Researcher: The target is plasmid stabilization system protein ParE from Methylophilaceae: MTSIVYSSAALEDSERLVDFLLEQSSEWAVATFDIIDHGISLLALHPNIGHPISGTELKELVISRGRSGYIALYEFDPLTDQVLILAIRHQRELE

The starting nanobody, numbered sequentially along its chain, is: QVQLVESGGGLVQAGGSLRLSCAASGSPPIIRIMGWYRQAPGKQRELVAAISSRDKTKYADSVKGRFTISRGNAKNTVYLQMNSLSVEDTAVYYCAAHAGFFGDRVNAGDNRNYWGQGTQVTVSS

Modelled complex:
């Protein structure tokens, strides 16, 4: 089974997302945690489902919730059988 | 086996103040949000105040300016200072905690929401 590891930047992203969602609604924050966590956990079974980013070793996993979405930026190393989560952001965080 | 333990409820005159406290017992996963909900008879449970692990706060409109949530330095401890209480604040107040991502959670559907037993706050006119 593929291991999933989070970078310090991804952990900080999770704290920022908590704060962002808390401003919207505490109900949204709780439900959204479950959806993001479940989406990322799928990489343990299917590490290649993310969209490759051209010119890099990175992939993006899109995790949808209704009209909103979240993106986990990651890389998969097949030699070590490890997924490294590098960032987590709201799909519209170009704002 | 995480339990949230509330204290500080009771009977108070209108215009008075109470301070609620809550602490998690046991070995919880990483808690990202703690807060207070209340339920008056015949009404749905509603958010009163919440605080994140980075001290971001949210308040119900009905309590803004009167209630203050704060986090203690002790593990997973939260306080609610309630000032200028009115009879409309009478309810059972529940401490709540929500665990975030990471750590030992793998399965969707694991309980990440923890609730206290509730403490009664009664405001007399």
């Amino acid at each position: 089974m593929t291991s999933i590891v989070y970078s310090s930047a991804a952990l900080e992203d999770s704290e920022r997302l908590v704060d962002f969602l808390l401003e919207q609604s505490s109900e949204w924050a709780v439900a959204t945690f479950d959806i993001i966590d479940h989406g990322i956990s799928l990489l343990a079974l299917h590490p290649n489902i993310g969209h490759p980013i051209s010119g890099t070793e990175l992939k993006e996993l899109v995790i949808s919730r209704g009209r909103s979405g979240y993106i986990a930026l990651y890389e998969f190393d097949p030699l070590t059988d490890q997924v490294l989560i590098l960032a987590i952001r709201h799909q519209r965080e170009l704002e | 086996q995480v339990q949230l333990v509330e204290s500080g409820g009771g009977l108070v005159q209108a215009g008075g103040s109470l301070r609620l406290s809550c602490a998690a017992s046991g070995s919880p996963p990483i808690i990202r949000i703690m807060g207070w909900y209340r339920q008056a008879p015949g009404k749905q449970r509603e958010l009163v105040a919440a605080i994140s692990s980075r001290d971001k706060t949210k308040y119900a409109d009905s309590v803004k300016g009167r209630f203050t949530i704060s986090r203690g330095n002790a593990k997973n401890t939260v306080y609610l200072q309630m000032n200028s209480l009115s009879v409309e604040d009478t309810a059972v107040y529940y401490c709540a905690a929500h665990a975030g991502f990471f750590g030992d959670r793998v399965n969707a559907g694991d309980n990440r929401n923890y609730w206290g037993q509730g403490t009664q706050v009664t405001v007399s006119s």

Modeller: All structures and binding outcomes here are computed predictions rather than measurements.

Researcher: Is binding preserved when the first step changes the binder's Arg32 to Trp and Ala50 to Trp?

Modeller: No, predicted binding is reduced. Arg32, in CDR1, forms a salt bridge with target Glu15 and rests against target Phe33, while Ala50, in CDR2, grazes target Leu22. The variant has no reliable pose. Added bulk may crowd the interface, but neither edit can be blamed alone. The starting design remains the baseline.

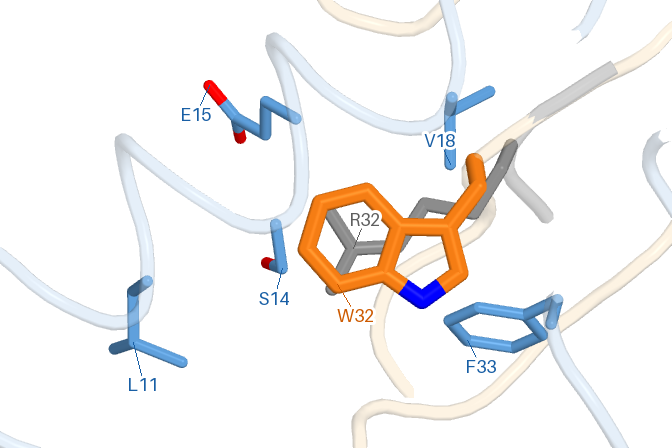
Arg32 to Trp, with the old side chain gray, the new one orange, and target residues including Glu15 and Phe33 blue. Each close-up shows one of several predicted models, with close polar atoms joined by dashes; the text follows the consensus of the predictions, so the two can differ.

Researcher: If we changed Asp104 to Ala, would binding suffer?

Modeller: No, it is expected to hold steady. This CDR3 aspartate has no stable partner, and alanine only brushes target Ile4, so the charge seems dispensable. The baseline stays, as it does after any neutral step.

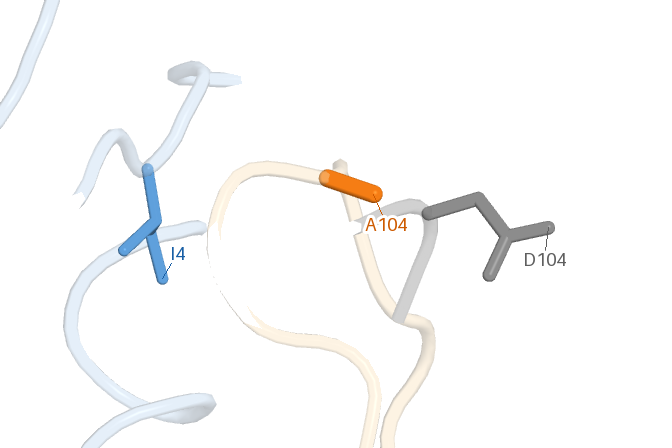
Asp104 to Ala near target Ile4, with the old binder laid onto the new pose.

Researcher: What's the likely effect of Arg112 to Lys?

Modeller: No real change is predicted. In CDR3, Arg112 lies against target Asp34 and pairs with target Asp37. Lysine keeps the positive charge but holds neither contact, suggesting that this salt bridge adds little.

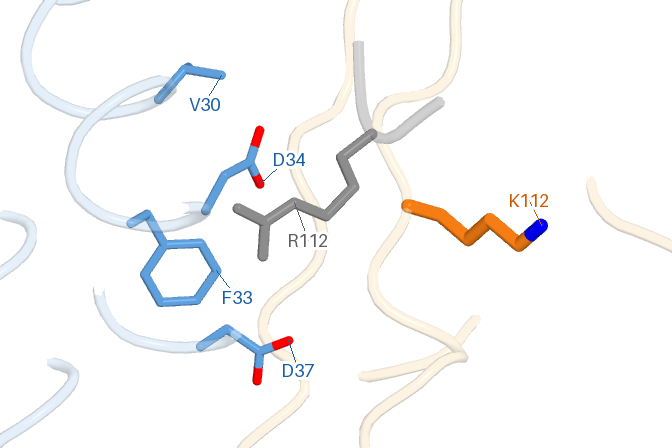
Arg112 to Lys, with target Asp34 and Asp37.

Researcher: Should Ile33 to Leu count as a gain-of-binding edit?

Modeller: No, it is modelled as neutral. This CDR1 side chain moves its packing from target Val18 to target Leu22, apparently trading one hydrophobic contact for an equivalent one.

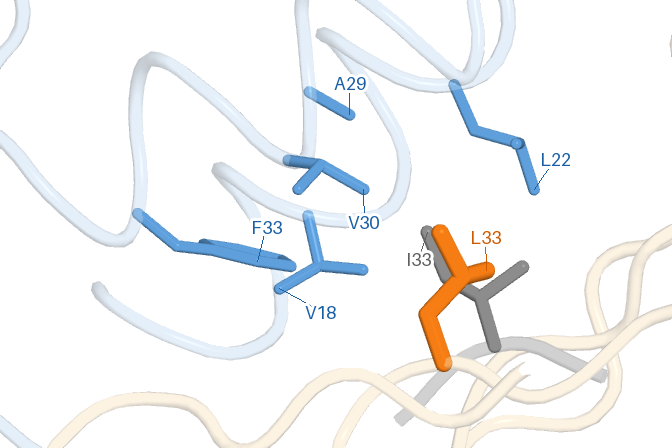
Ile33 to Leu, with target Val18 and Leu22.

Researcher: Does Ser53 to His weaken or strengthen the binder's grip?

Modeller: Neither, the predicted grip is essentially unchanged. Both side chains hydrogen-bond from CDR2 to target Glu15, which may be why the larger ring is tolerated.

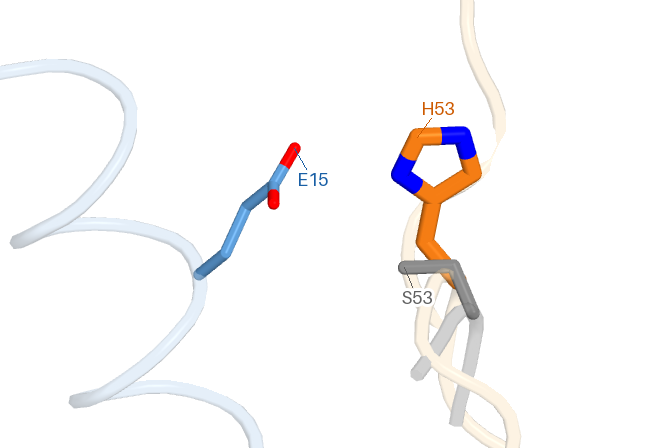
Ser53 to His, with target Glu15.

Researcher: Is binding preserved with Asn113 to Leu?

Modeller: Yes, essentially preserved in the prediction. Asn113, in CDR3, only skims target Val30, and leucine finds no lasting partner. Elsewhere, binder Arg32 swaps its salt bridge for a hydrogen bond to target Ser14, and binder Phe102 leaves target Leu11 for Ile36 and Asp37. These exchanges may balance out.

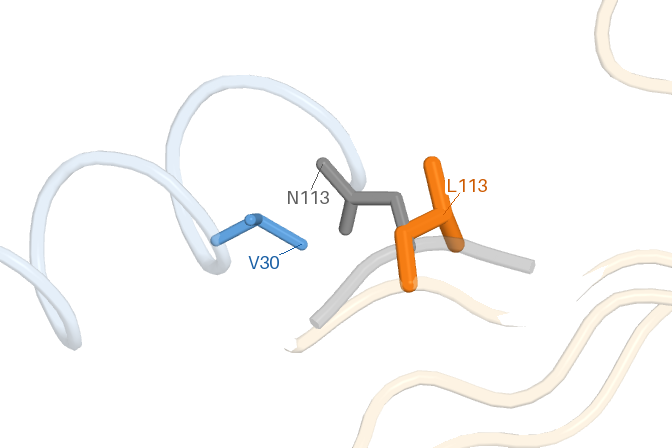
Asn113 to Leu, with target Val30.

Researcher: Would binding suffer with Ala99 to Tyr?

Modeller: No, computed binding holds steady. Either residue at this CDR3 position makes only glancing contact with target Phe33, so the added ring appears to supply no useful packing.

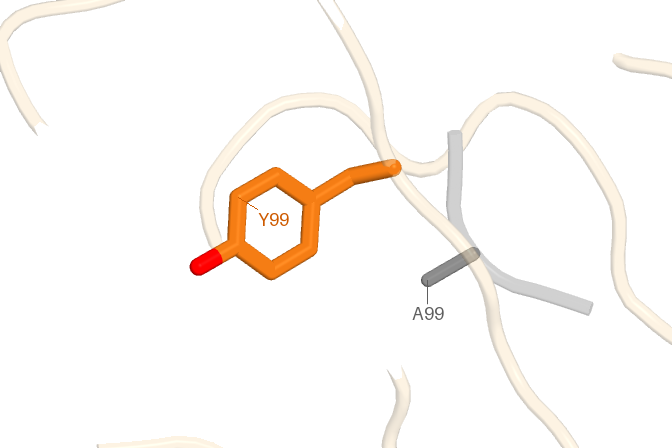
Ala99 to Tyr, with no target residue close enough to draw.

Researcher: What's the likely effect of Ser52 to Arg together with Arg54 to Lys?

Modeller: A loss in binding is predicted. Both CDR2 residues engage target Asp19, Ser52 through a hydrogen bond and Arg54 through a salt bridge. The variant cannot be placed with confidence. Disturbing that polar cluster is a plausible cause, though this step cannot separate the edits. Both are dropped.

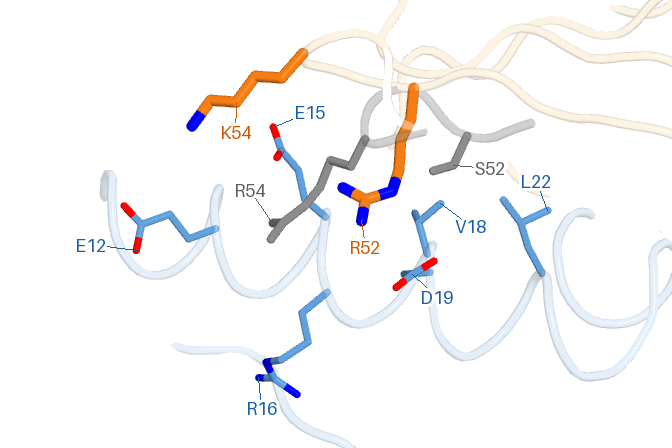
Ser52 to Arg and Arg54 to Lys, with target Glu15, Asp19 and Leu22.

Researcher: Should Arg32 to Gln be considered a gain-of-binding variant?

Modeller: No, the predicted effect is neutral. Glutamine gives up the target's Glu15 and Phe33, instead hydrogen-bonding to its Ser14 and leaning on its Val18. Binder His98 picks up target Phe33, perhaps compensating.

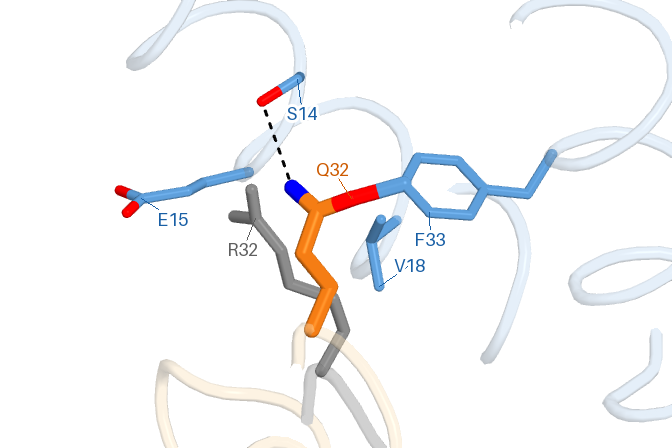
Arg32 to Gln, with target Ser14, Glu15, Val18 and Phe33.

Researcher: Does Arg54 to Lys alone weaken or strengthen the grip?

Modeller: It weakens the predicted grip. Arg54 lies along target Glu15 and Asp19, forming a salt bridge with the latter, and the lysine variant has no dependable pose. Since the charge is retained, this acidic patch probably needs arginine's reach or its flat guanidinium group, which can donate several hydrogen bonds. The baseline keeps arginine.

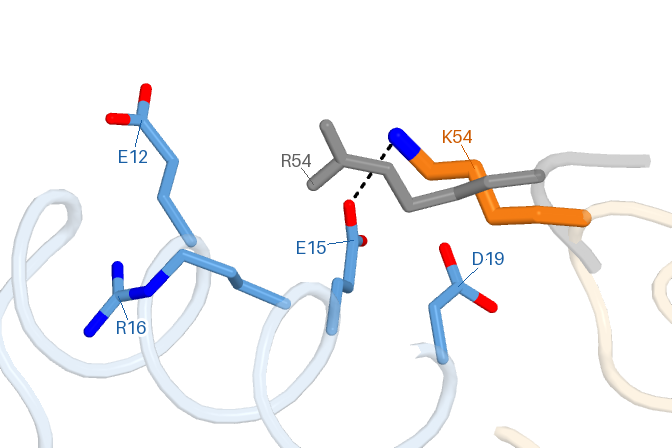
Arg54 to Lys, with target Glu15 and Asp19.

Researcher: Is binding preserved in the Arg32 to Gly variant?

Modeller: Yes, modelled binding is essentially preserved. The contacts with target Glu15 and Phe33 give way to a faint touch on target Val18, and binder His98 again takes up Phe33. Even the whole side chain seems expendable here.

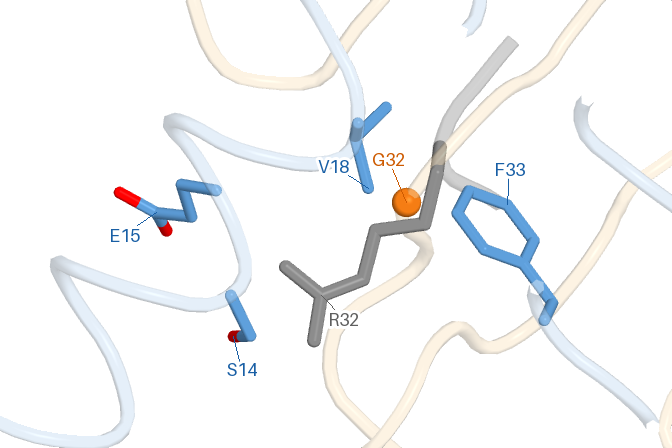
Arg32 to Gly, with target Glu15, Val18 and Phe33.

Researcher: If we combined Lys56 to Arg with Arg105 to Asn, would binding suffer?

Modeller: No, it is predicted to hold steady. Lys56, in CDR2, touches target Asp19, Leu22 and Glu23, with a salt bridge to Glu23. Arginine retains only the Asp19 packing, so that bridge looks optional. In CDR3, Arg105 has no stable partner, and asparagine just grazes target Ser3 and Ile4.

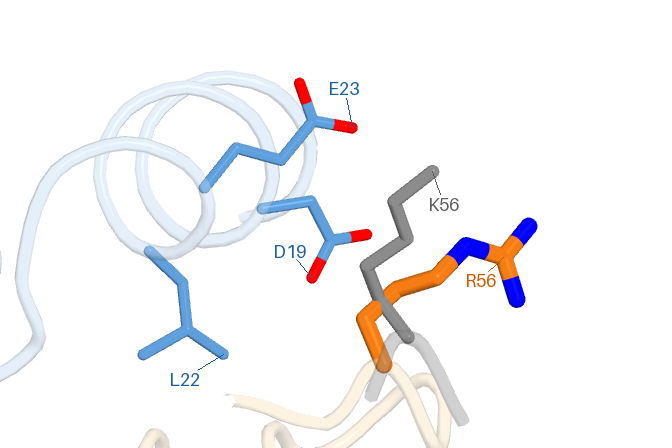
Lys56 to Arg, with target Asp19, Leu22 and Glu23.

Researcher: What's the likely effect of Arg105 to Asn by itself?

Modeller: No real change is expected. Neither residue holds on to the target. Elsewhere, binder Ile33 replaces binder Arg32 against target Phe33, leaving that ring in contact.

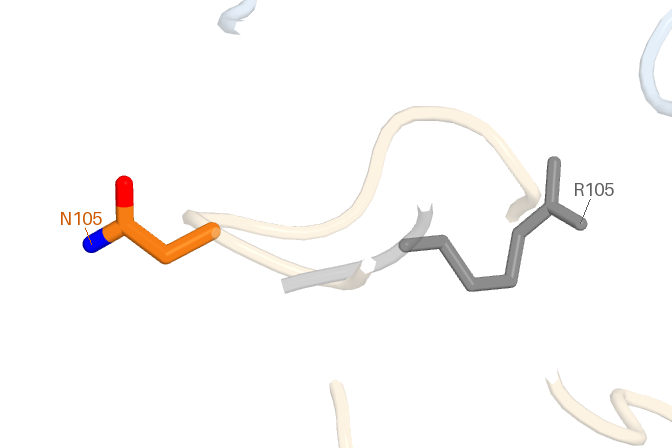
Arg105 to Asn, with the old binder laid onto the new pose and no target residue near enough to draw.

Researcher: Should Ser52 to Asn count as a gain-of-binding edit?

Modeller: Yes, it gains predicted binding. Asparagine keeps the hydrogen bond to target Asp19 and also reaches target Leu22. The pose shifts: binder Ile33 meets target Phe33, and binder Phe101 meets target Leu17 and Val18, while binder Lys56 releases target Leu22 and Glu23. The added hydrophobic packing plausibly outweighs the lost salt bridge. This becomes the baseline.

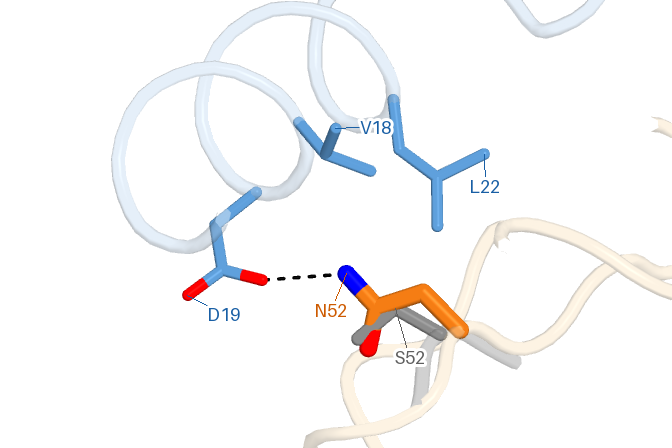
Ser52 to Asn, with target Val18, Asp19 and Leu22.

Researcher: Does Asn52 to Ser, together with Lys58 to Tyr, weaken or strengthen the grip?

Modeller: It strengthens the predicted grip greatly. In CDR2, Lys58 rests on target Leu22 and hydrogen-bonds to the backbone of target Glu23. Tyrosine keeps Leu22, spreads across the target loop of Ser25, Ser26 and Glu27, and hydrogen-bonds to the Glu27 backbone. A broad ring with a polar tip seems well suited to this junction of helix and loop.

The restored Ser52 still bonds to target Asp19 but no longer packs against Leu22. The pose shifts again, bringing binder Ile33 onto target Val30 and restoring binder Lys56's salt bridge, while some packing is lost, including binder Phe102 on target Tyr6. Both edits enter the baseline.

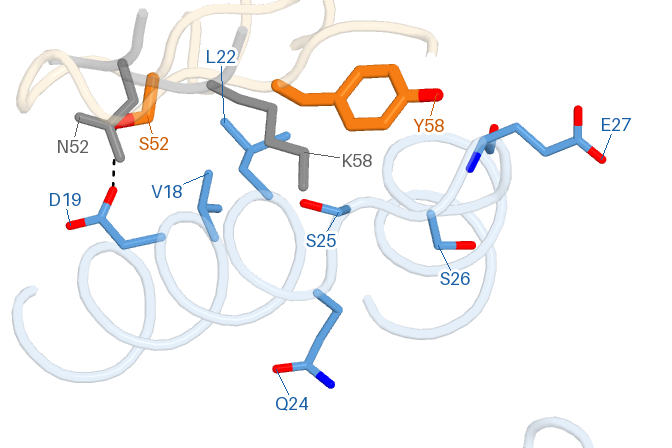
Lys58 to Tyr and Asn52 to Ser, with target Asp19, Leu22, Ser25, Ser26 and Glu27.

Researcher: Is binding preserved with His98 to Arg and Arg105 to Val?

Modeller: No, predicted binding falls sharply. His98, in CDR3, sits against target Val30 and Phe33, whereas Arg105 scarcely reaches target Met1. No trustworthy pose emerges. A long, charged arginine may suit that hydrophobic patch poorly, but the valine could also contribute. The baseline stays.

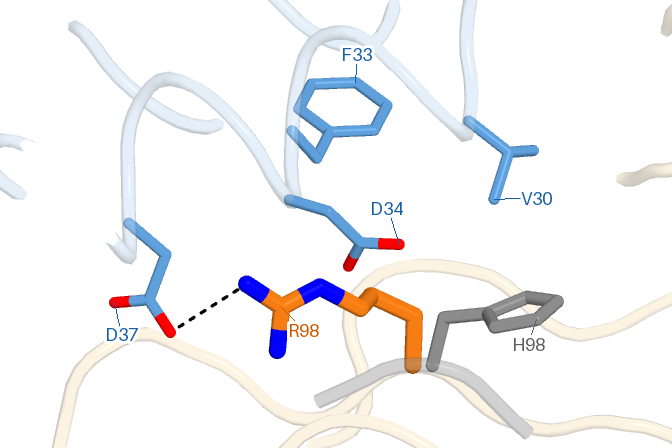
His98 to Arg, with target Val30, Phe33, Asp34 and Asp37.

Researcher: If we made Ile33 to Trp and Ala99 to Phe, would binding suffer?

Modeller: Yes, it is predicted to suffer badly. Ile33 nestles among target Val18, Val30 and Phe33, while Ala99 lightly touches target Phe33 and Asp37. The variant's pose is uncertain. Crowding at position 33 is plausible, since tyrosine at 99 is tolerated on the earlier baseline, but neither edit is isolated here. Neither is kept.

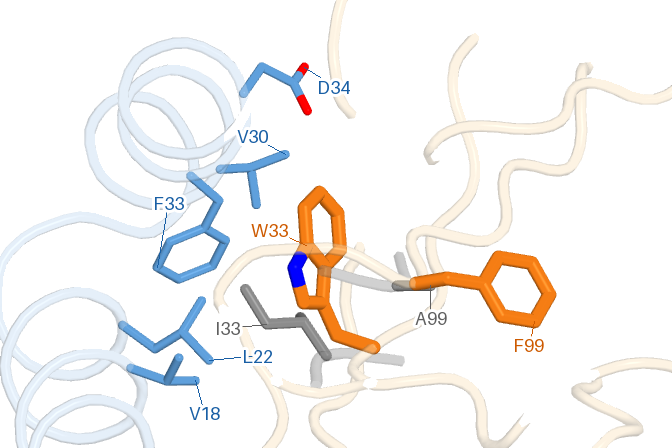
Ile33 to Trp and Ala99 to Phe, with target Val18, Val30 and Phe33.

Researcher: Which design ranks best overall?

Modeller: The one carrying Tyr58, with serine back at position 52: QVQLVESGGGLVQAGGSLRLSCAASGSPPIIRIMGWYRQAPGKQRELVAAISSRDKTYYADSVKGRFTISRGNAKNTVYLQMNSLSVEDTAVYYCAAHAGFFGDRVNAGDNRNYWGQGTQVTVSS

Its predicted binding is far better than the start's, and Lys58 to Tyr is the only net difference, so that edit earns the credit.

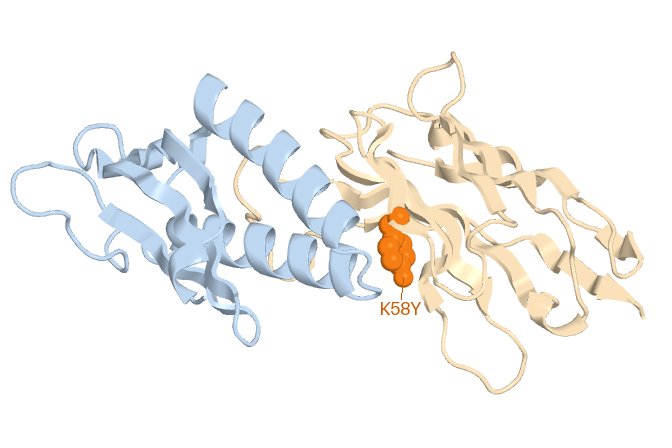
The whole final complex, with the target pale blue, the binder pale orange and the Lys58 to Tyr side chain as orange spheres.

Researcher: What does this target want from a binder?

Modeller: The predictions favor tyrosine at binder position 58, covering target Leu22 and the neighboring loop. They favor arginine at 54 against the target's acidic Glu15 and Asp19, supported by a small hydrogen-bonding residue at 52. Asparagine there helps alongside Lys58 but is untested with Tyr58.

The target's hydrophobic patch of Val18, Val30 and Phe33 appears to suit a medium aliphatic residue at binder position 33, with histidine at 98. Binder Phe101 also packs broadly in the final model, though no edit tests it.

On the starting baseline, binder positions 32, 53, 99, 104, 105, 112 and 113 accept substitutions without predicted gain. The predictions argue against lysine at 54, alone or with arginine at 52, against paired bulky aromatics at 32 and 50 or at 33 and 99, and against arginine at 98 combined with valine at 105.